The target was a bacterial protein annotated as a putative toxin-antitoxin system toxin component, PIN family.

Target sequence: MKVIIDTNVLLSAAWKDKTPEEVVLWILSQDDWEWVVSEDILTEYREVIHREKFGLDSEILDRWETIIRELTTLIDINIDIEFPRDKRDAKFLACALISQADYFITGDKDFSEAKKIINTTVISVSAFKNLVIQK

Starting nanobody, numbered sequentially along the chain: EVQLVESGGGLVQAGGSLRLSCAASGRTFSELIFGWFRQAPGKERTFVARITKNLAITYYADSVKGRFTISRDNAKNTVYLQMNSLKPEDTAIYYCAAILVDLERGVTFYWGQGTQVTVSS

Co-folded model of the target and the binder:
């Protein structure tokens, strides 16, 4: 199973928000689940978690830096595909297409146009916990 | 607490082979993810290989794919790195790492002391 995680979900997990942290840790604990990323996604992850306004403790930052570097699966995105209606999420949608990810864990977003070309299930953190973890 | 002791490093000619071992103690071996990392002089420590807990799924850096093989022996509490077709660029201190994922405590990394591998031309 392959999963893509929105940057906001990563940030919430790093803040130790209960449900986002539980979901991310569960994925990391499963042998047959992969947290997939691209170079562009990793760049965004690193930029966002280091923003001073979020005030993350240095020990927490070092831990999550190590996690996203060492426990993710890097996917090479070398195709030129655009998502004109979803430009902010284009890197995640491109990764979903190329990796054939099973899930994209994000907030309450509508990707009706992108869903015409990707087979990825777009799901909230709470729905993932209730329907996939707790099944 | 996890304790990791690497062994099997040394001097080898280019094209040669070495097998690194990492003996683990202090926690249940089967609950740990293991990895090998390396640090060349003046450079940052980089990923080499990782092996998962139960299914023993393996991951490799592109620079070592097809040449290196990570394995684990749960009966001996030992992780191995078989290194074949060694190149001078493989010269580094090699570190074993154990990774514990605990749903209540988070992710913890444990590191060994390292073993030197030197590949001469």
């Amino acid at each position: 199973m392959k999963v893509i995680i929105d940057t906001n979900v990563l940030l919430s997990a790093a803040w130790k928000d209960k449900t986002p942290e539980e979901v991310v840790l569960w994925i990391l604990s499963q042998d047959d689940w992969e947290w997939v990323v691209s170079e562009d996604i990793l760049t965004e992850y690193r930029e966002v978690i280091h923003r001073e306004k979020f005030g993350l403790d240095s020990e927490i930052l070092d831990r999550w830096e190590t996690i996203i570097r060492e426990l993710t699966t890097l996917i090479d995105i070398n195709i030129d595909i655009e998502f004109p209606r979803d430009k902010r999420d284009a890197k995640f949608l491109a990764c979903a297409l190329i990796s054939q990810a099973d899930y994209f864990i994000t907030g309450d977003k509508d990707f009706s146009e992108a869903k015409k070309i990707i087979n990825t299930t777009v799901i909230s953190v709470s729905a993932f916990k209730n329907l996939v973890i707790q099944k | 607490e996890v304790q990791l002791v690497e062994s099997g490093g040394g001097l080898v000619q280019a094209g040669g082979s070495l097998r690194l071992s990492c003996a683990a103690s202090g926690r249940t071996f089967s609950e740990l993810i293991f990895g090998w990392f390396r640090q060349a002089p003046g450079k940052e420590r980089t990923f080499v290989a990782r092996i998962t807990k139960n299914l023993a799924i393996t991951y490799y850096a592109d620079s070592v794919k097809g040449r290196f093989t990570i394995s684990r022996d749960n009966a001996k509490n030992t992780v191995y790195l078989q290194m074949n077709s060694l190149k001078p660029e493989d010269t580094a201190i090699y570190y074993c790492a154990a990774i514990l994922v605990d749903l209540e405590r988070g992710v913890t990394f444990y590191w060994g002391q390292g073993t030197q591998v030197t590949v001469s031309s």

All binding outcomes here were predicted from computer models of the target-binder complex, so neither structures nor results were measured.

The first mutant was Leu55Ile/Leu103Tyr. Binder Leu55, in CDR2, lay against target Asp31 and hydrogen-bonded to it through its backbone, while Leu103 in CDR3 rested on the target's helical Leu25 and Trp26. Predicted binding was much weaker than for the starting design. No reliable pose emerged, so a poor fit of the bulky tyrosine was only one possibility.

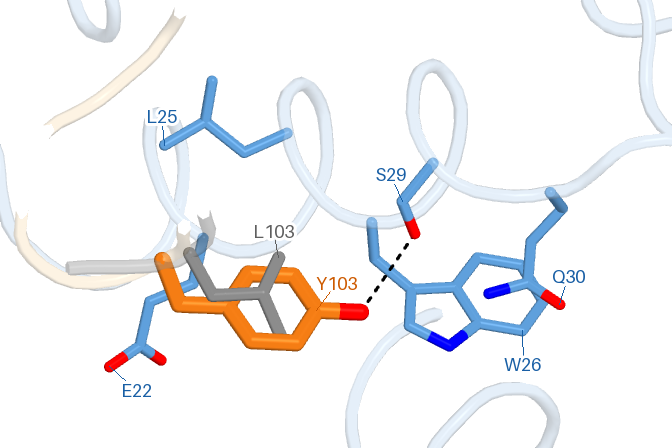
Leu103Tyr (old side chain gray, new one orange) with target Glu22, Leu25 and Trp26 (blue). Only one of the repeated predictions is pictured each time, with dashes for its possible hydrogen bonds; the discussion ignores those that don't recur across predictions.

Thr52Ser/Tyr59Arg/Val107Ile was also built on the start. In CDR2, Thr52 hydrogen-bonded to target Asp31 and Tyr59 grazed target Glu34 and Thr73; in CDR3, Val107 contacted target Ile67. The predicted effect was negative. The model could not place this binder with confidence, leaving the cause open.

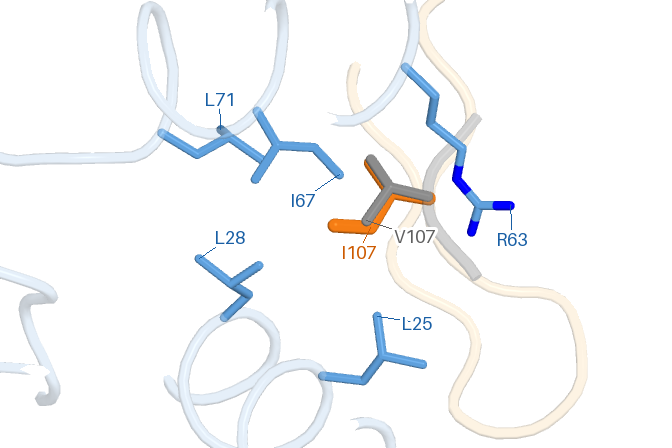
Val107Ile with target Arg63, Ile67 and Leu71.

Lys53Asn/Val101Met/Leu103Trp changed a CDR2 lysine that hydrogen-bonded to target Ser29 and Asp31, a CDR3 valine nestled among target Leu25, Leu28 and Ser29, and the leucine on target Leu25 and Trp26. The modelled interface deteriorated sharply. The pose was uncertain, but enlarging both CDR3 residues may have crowded the helix.

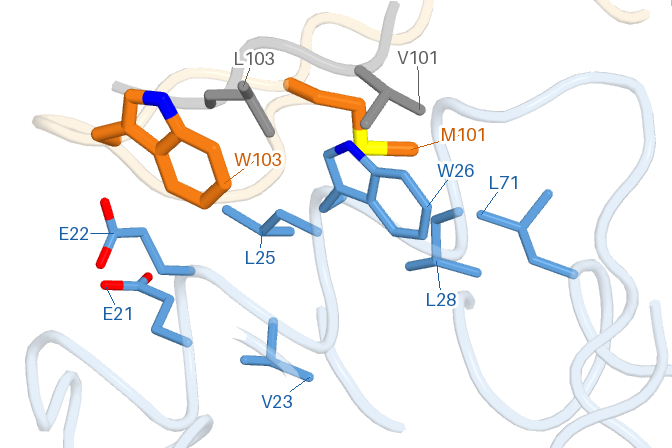
Leu103Trp and Val101Met with target Leu25, Trp26 and Leu28.

Asn54Tyr/Leu103Val paired that same leucine with a CDR2 asparagine whose backbone bonded to target Asp31. Predicted binding was far weaker, and the start remained the running best. There were no trustworthy contacts to inspect, though a short, branched valine might struggle to reach the helix.

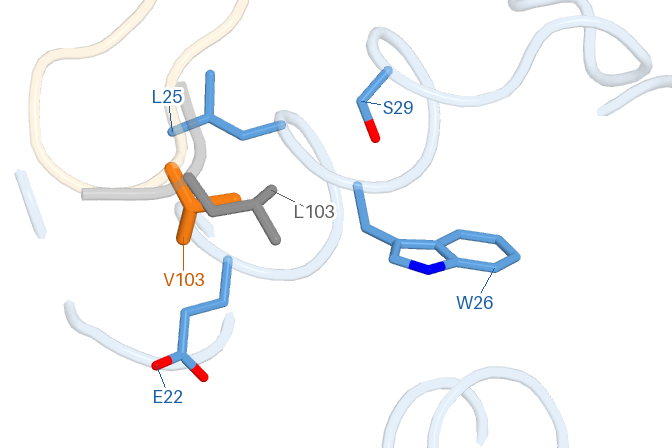
Leu103Val with target Glu22, Leu25 and Trp26.

Ile99Phe/Leu103Met altered CDR3 where it touched target Leu71 and the Leu25/Trp26 patch, respectively. The modelled interface improved, making this the running best. Phe99 covered target Glu70 as well as Leu71, Met103 lay on target Glu22 and Leu25, and binder Phe109 picked up target Arg63. The ring probably buried more surface, and flexible methionine may have followed the helix better than rings or valine, but their contributions could not be separated.

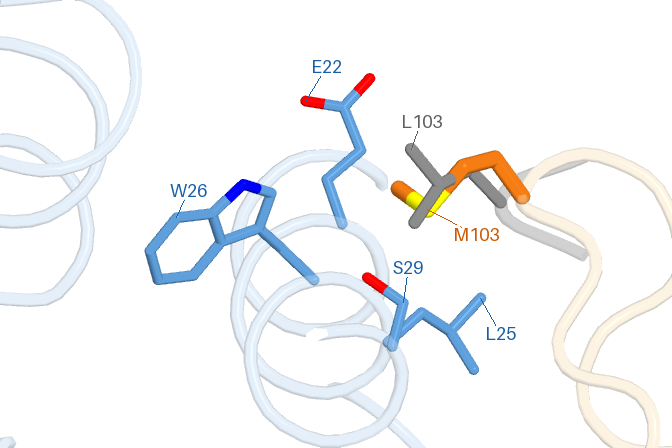
Leu103Met with target Glu22, Leu25 and Trp26.

On that background came Leu55Ala/Tyr59Phe/Phe99Leu, at binder residues contacting target Asp31, Glu34 and Glu70/Leu71, in that order. The predicted effect was strongly negative, and the mutant was dropped. No dependable pose was found. Each substitution made a contacting side chain smaller, so lost surface or the missing hydroxyl could have mattered.

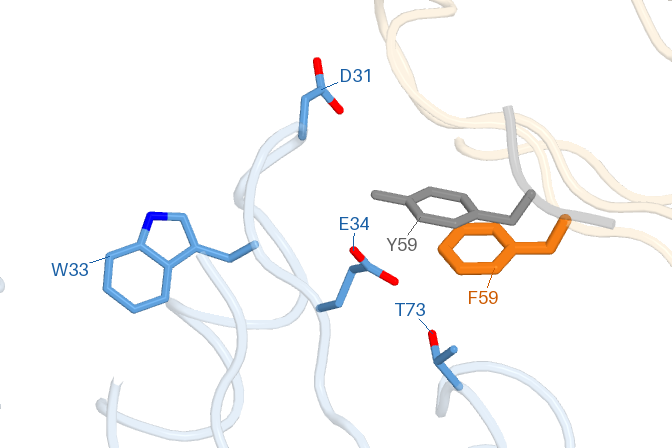
Tyr59Phe with target Asp31, Glu34 and Thr73.

Thr52Lys/Asn54Lys/Ala56Ser centred on target Asp31, which bonded to binder Thr52 and the Asn54 backbone and was just brushed by Ala56. Predicted binding was stronger, and all three substitutions joined the running best. Lys52 lay along Asp31 and reached the backbone of target Trp33, while positions 54 and 56 kept their previous contacts. Binder Arg50 also gained a bond to the target's Thr72 backbone. Lysine's length and positive charge plausibly suited this acidic loop, although neither new lysine showed a salt bridge.

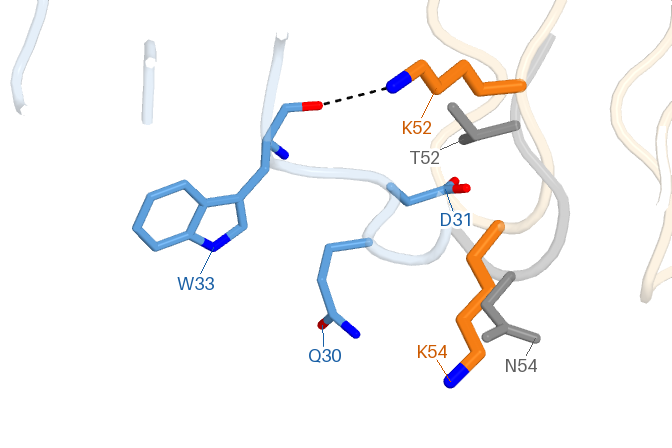
Thr52Lys and Asn54Lys with target Gln30, Asp31 and Trp33.

Ile33Lys/Ile57Thr replaced isoleucines with marginal contacts: Ile33 in CDR1 near target Leu28 and Leu71, and Ile57 in CDR2 near target Asp31. Predicted binding became much weaker, so both isoleucines stayed. Lys33 bonded to the Leu28 backbone, but Thr57 made no lasting contact, and binder Arg50 lost its contacts with target Leu71 and Thr72. A charge placed among leucines and close to Arg50 may have cost more than the new hydrogen bonds repaid.

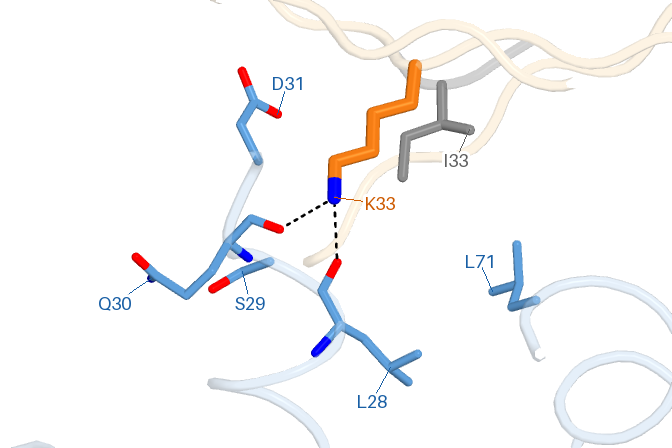
Ile33Lys with target Leu28 and Leu71.

Next was Arg50Ile/Met103Val/Phe109Arg. Binder Arg50, in CDR2, bonded to the backbone of target Glu70 and Thr72 and leaned on Leu71. Met103 contacted target Glu22, Leu25 and Trp26, and Phe109 in CDR3 covered target Arg63, Thr66 and Ile67. The modelled interface deteriorated badly, and nothing was kept. With no credible pose, the suspects included Arg50's lost hydrogen bonds, the shorter residue 103 and repulsion from target Arg63.

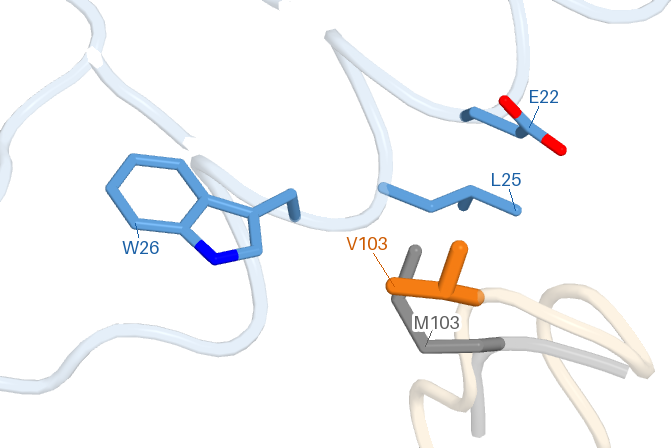
Met103Val with target Glu22, Leu25 and Trp26.

Arg50Leu/Lys53Arg changed the same arginine along with the lysine bonded to target Ser29 and Asp31. The predicted effect was large and negative, leaving the running best unchanged. Arg53 kept the Ser29 bond and formed a salt bridge with Asp31, but Leu50 had no persistent contact. That pointed toward position 50, since a leucine side chain cannot donate hydrogen bonds to the target backbone.

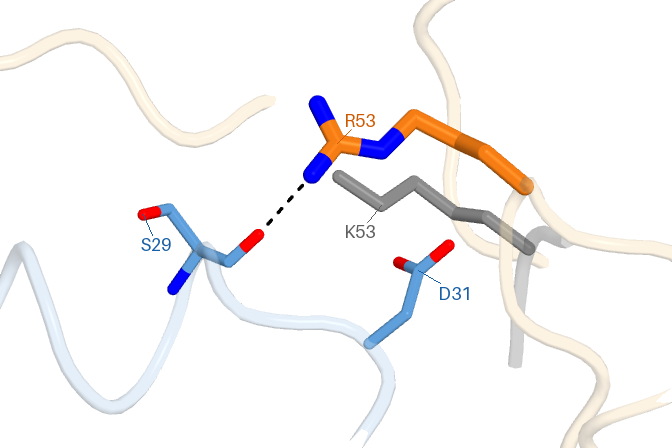
Lys53Arg with target Ser29 and Asp31.

In Arg50Tyr/Val107Lys, the arginine's partner was the binder valine on target Ile67 and Leu71. Predicted binding was far weaker, and this pair was discarded too. The model settled on no convincing pose. Tyrosine probably could not reproduce arginine's bonding, and lysine would have brought a charge onto a hydrophobic patch.

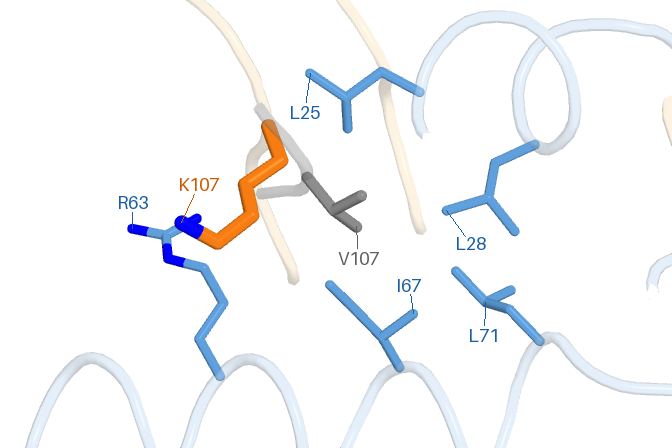
Val107Lys, laid onto the earlier design's pose, with target Arg63, Ile67 and Leu71.

Lys53Pro/Phe109Ser replaced the binder lysine on target Ser29 and Asp31 and the ring on target Arg63, Thr66 and Ile67. The predicted effect was positive, and this became the running best. Yet Pro53 only skimmed Asp31, and Ser109 scarcely reached Thr66. Elsewhere, binder Lys52 bonded to the target's Gln30 backbone, Lys54 settled against Asp31, and framework Glu44 formed a salt bridge with target Arg46, while binder Leu55 and Tyr59 lost contact with target Asp32 and Thr73. Proline may have stiffened CDR2, or the smaller serine may have let the binder reseat.

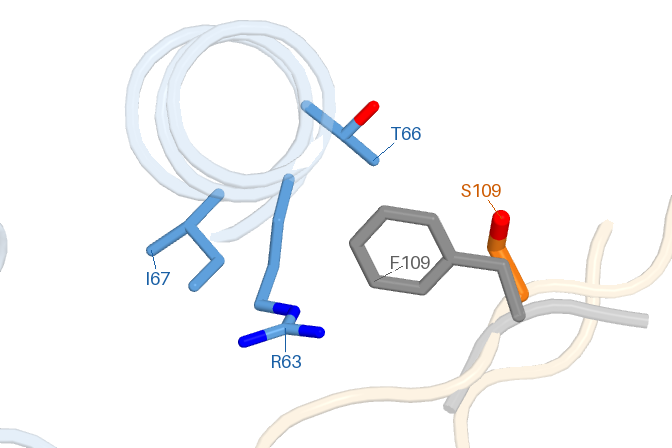
Phe109Ser with target Arg63, Thr66 and Ile67.

Pro53His/Phe99Trp/Ser109Thr enlarged those two lightly engaged residues and the binder ring on target Glu70 and Leu71. The modelled interface deteriorated, so the running best stood. His53 hydrogen-bonded to target Asp31, Trp99 kept the same partners, and Thr109 pressed on target Thr66. However, the salt bridge from binder Glu44 and the bond from binder Tyr59 to the Asp31 backbone disappeared. The added bulk may have shifted the binder, trading existing contacts for less useful ones.

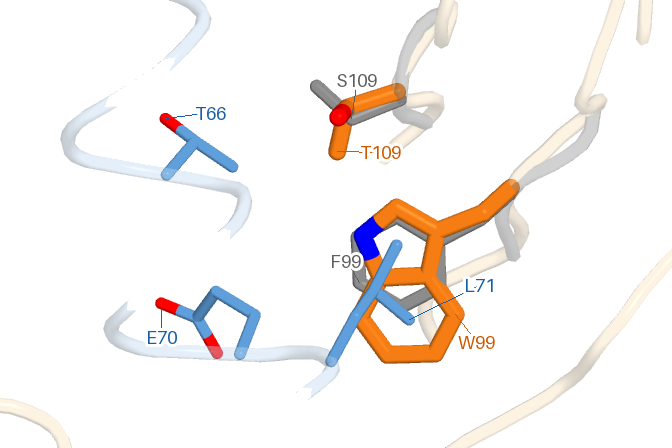
Phe99Trp and Ser109Thr with target Thr66, Glu70 and Leu71.

Arg50Phe/Met103Val returned to the binder arginine, now in contact with target Glu70 through Thr73, and the methionine on target Glu22 and Leu25. Predicted binding was much weaker, and neither substitution was retained. No pose could be trusted, but the result matched every earlier mutant that replaced Arg50 or carried Val103, plausibly through lost hydrogen bonds and reach.

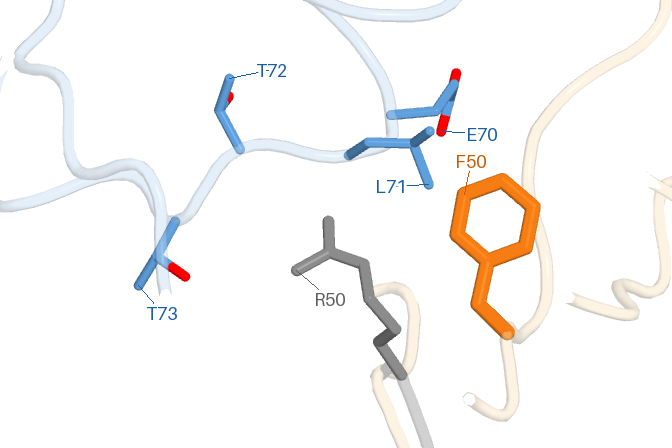
Arg50Phe with target Glu70, Leu71, Thr72 and Thr73.

Tyr59Phe/Val101Phe/Gly106Thr involved the tyrosine that bonded to the target's Asp31 backbone and lay on Glu34, the valine among target Leu25, Leu28 and Ser29, and a CDR3 glycine at the edge of Leu25. The modelled interface deteriorated severely, and the mutant was set aside. Phe59 kept Glu34 but lacked the hydroxyl for the hydrogen bond. Phe101 touched only Leu28, Thr106 met target Arg63, and binder Met103 lost target Glu22, suggesting that the larger residues had displaced CDR3.

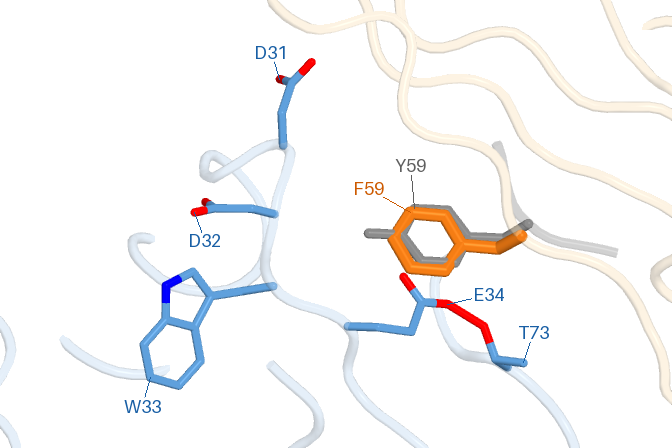
Tyr59Phe with target Asp31, Asp32 and Glu34.

Pro53Ile/Leu55Ser changed the binder proline that skimmed target Asp31 and the leucine that lay on it and bonded to it. Predicted binding was weaker, so the running best held. Both new residues bonded to Asp31 through their backbones, but the leucine's side-chain contact was gone, and binder Asp62 sat near the like charge of target Asp76. Those changes, or a looser CDR2, could explain the decline.

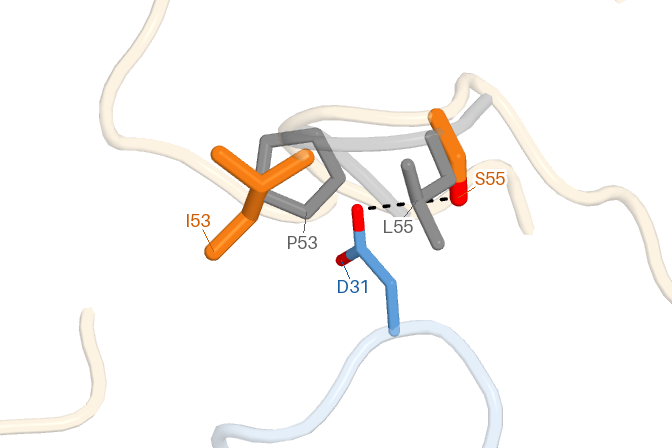
Leu55Ser and Pro53Ile with target Asp31.

The overall best design carried Thr52Lys/Lys53Pro/Asn54Lys/Ala56Ser/Ile99Phe/Leu103Met/Phe109Ser. Its predicted binding was much stronger than the start's, although confidence in the modelled interface was only moderate.

Final sequence: EVQLVESGGGLVQAGGSLRLSCAASGRTFSELIFGWFRQAPGKERTFVARIKPKLSITYYADSVKGRFTISRDNAKNTVYLQMNSLKPEDTAIYYCAAFLVDMERGVTSYWGQGTQVTVSS

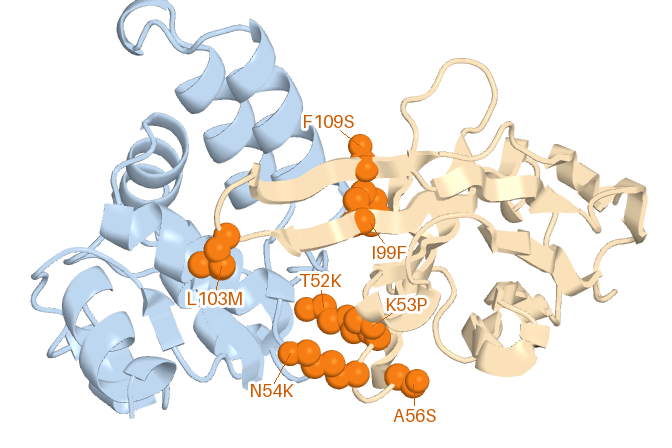
The final complex, with the target pale blue, the binder pale orange and side chains that differ from the start as orange spheres.

Substitutions always came in groups, so preferences at single positions remained inferences. The predictions favored a binder that gripped the target's Glu70 to Thr73 stretch through the hydrogen bonds of Arg50, and surrounded the Asp31 loop with long, positive Lys52 and Lys54, the side chain of Leu55 and the hydroxyl of Tyr59. Against the target's helices they favored well-fitted hydrophobic residues: Phe99 and Ile33 at Leu71, compact Val101 at Leu25 and Leu28, flexible Met103 at Glu22 and Leu25, and Val107 at Ile67 and Leu71. Binder positions 53 and 109 needed little direct contact, with proline and serine doing well together, and framework Glu44 complemented target Arg46 and Arg69.

The changes to avoid, on these predictions, were hydrophobic or aromatic replacements for Arg50, valine or large rings at 103, larger residues at 101, removal of the Tyr59 hydroxyl, and positive charges at 33, 107 or 109.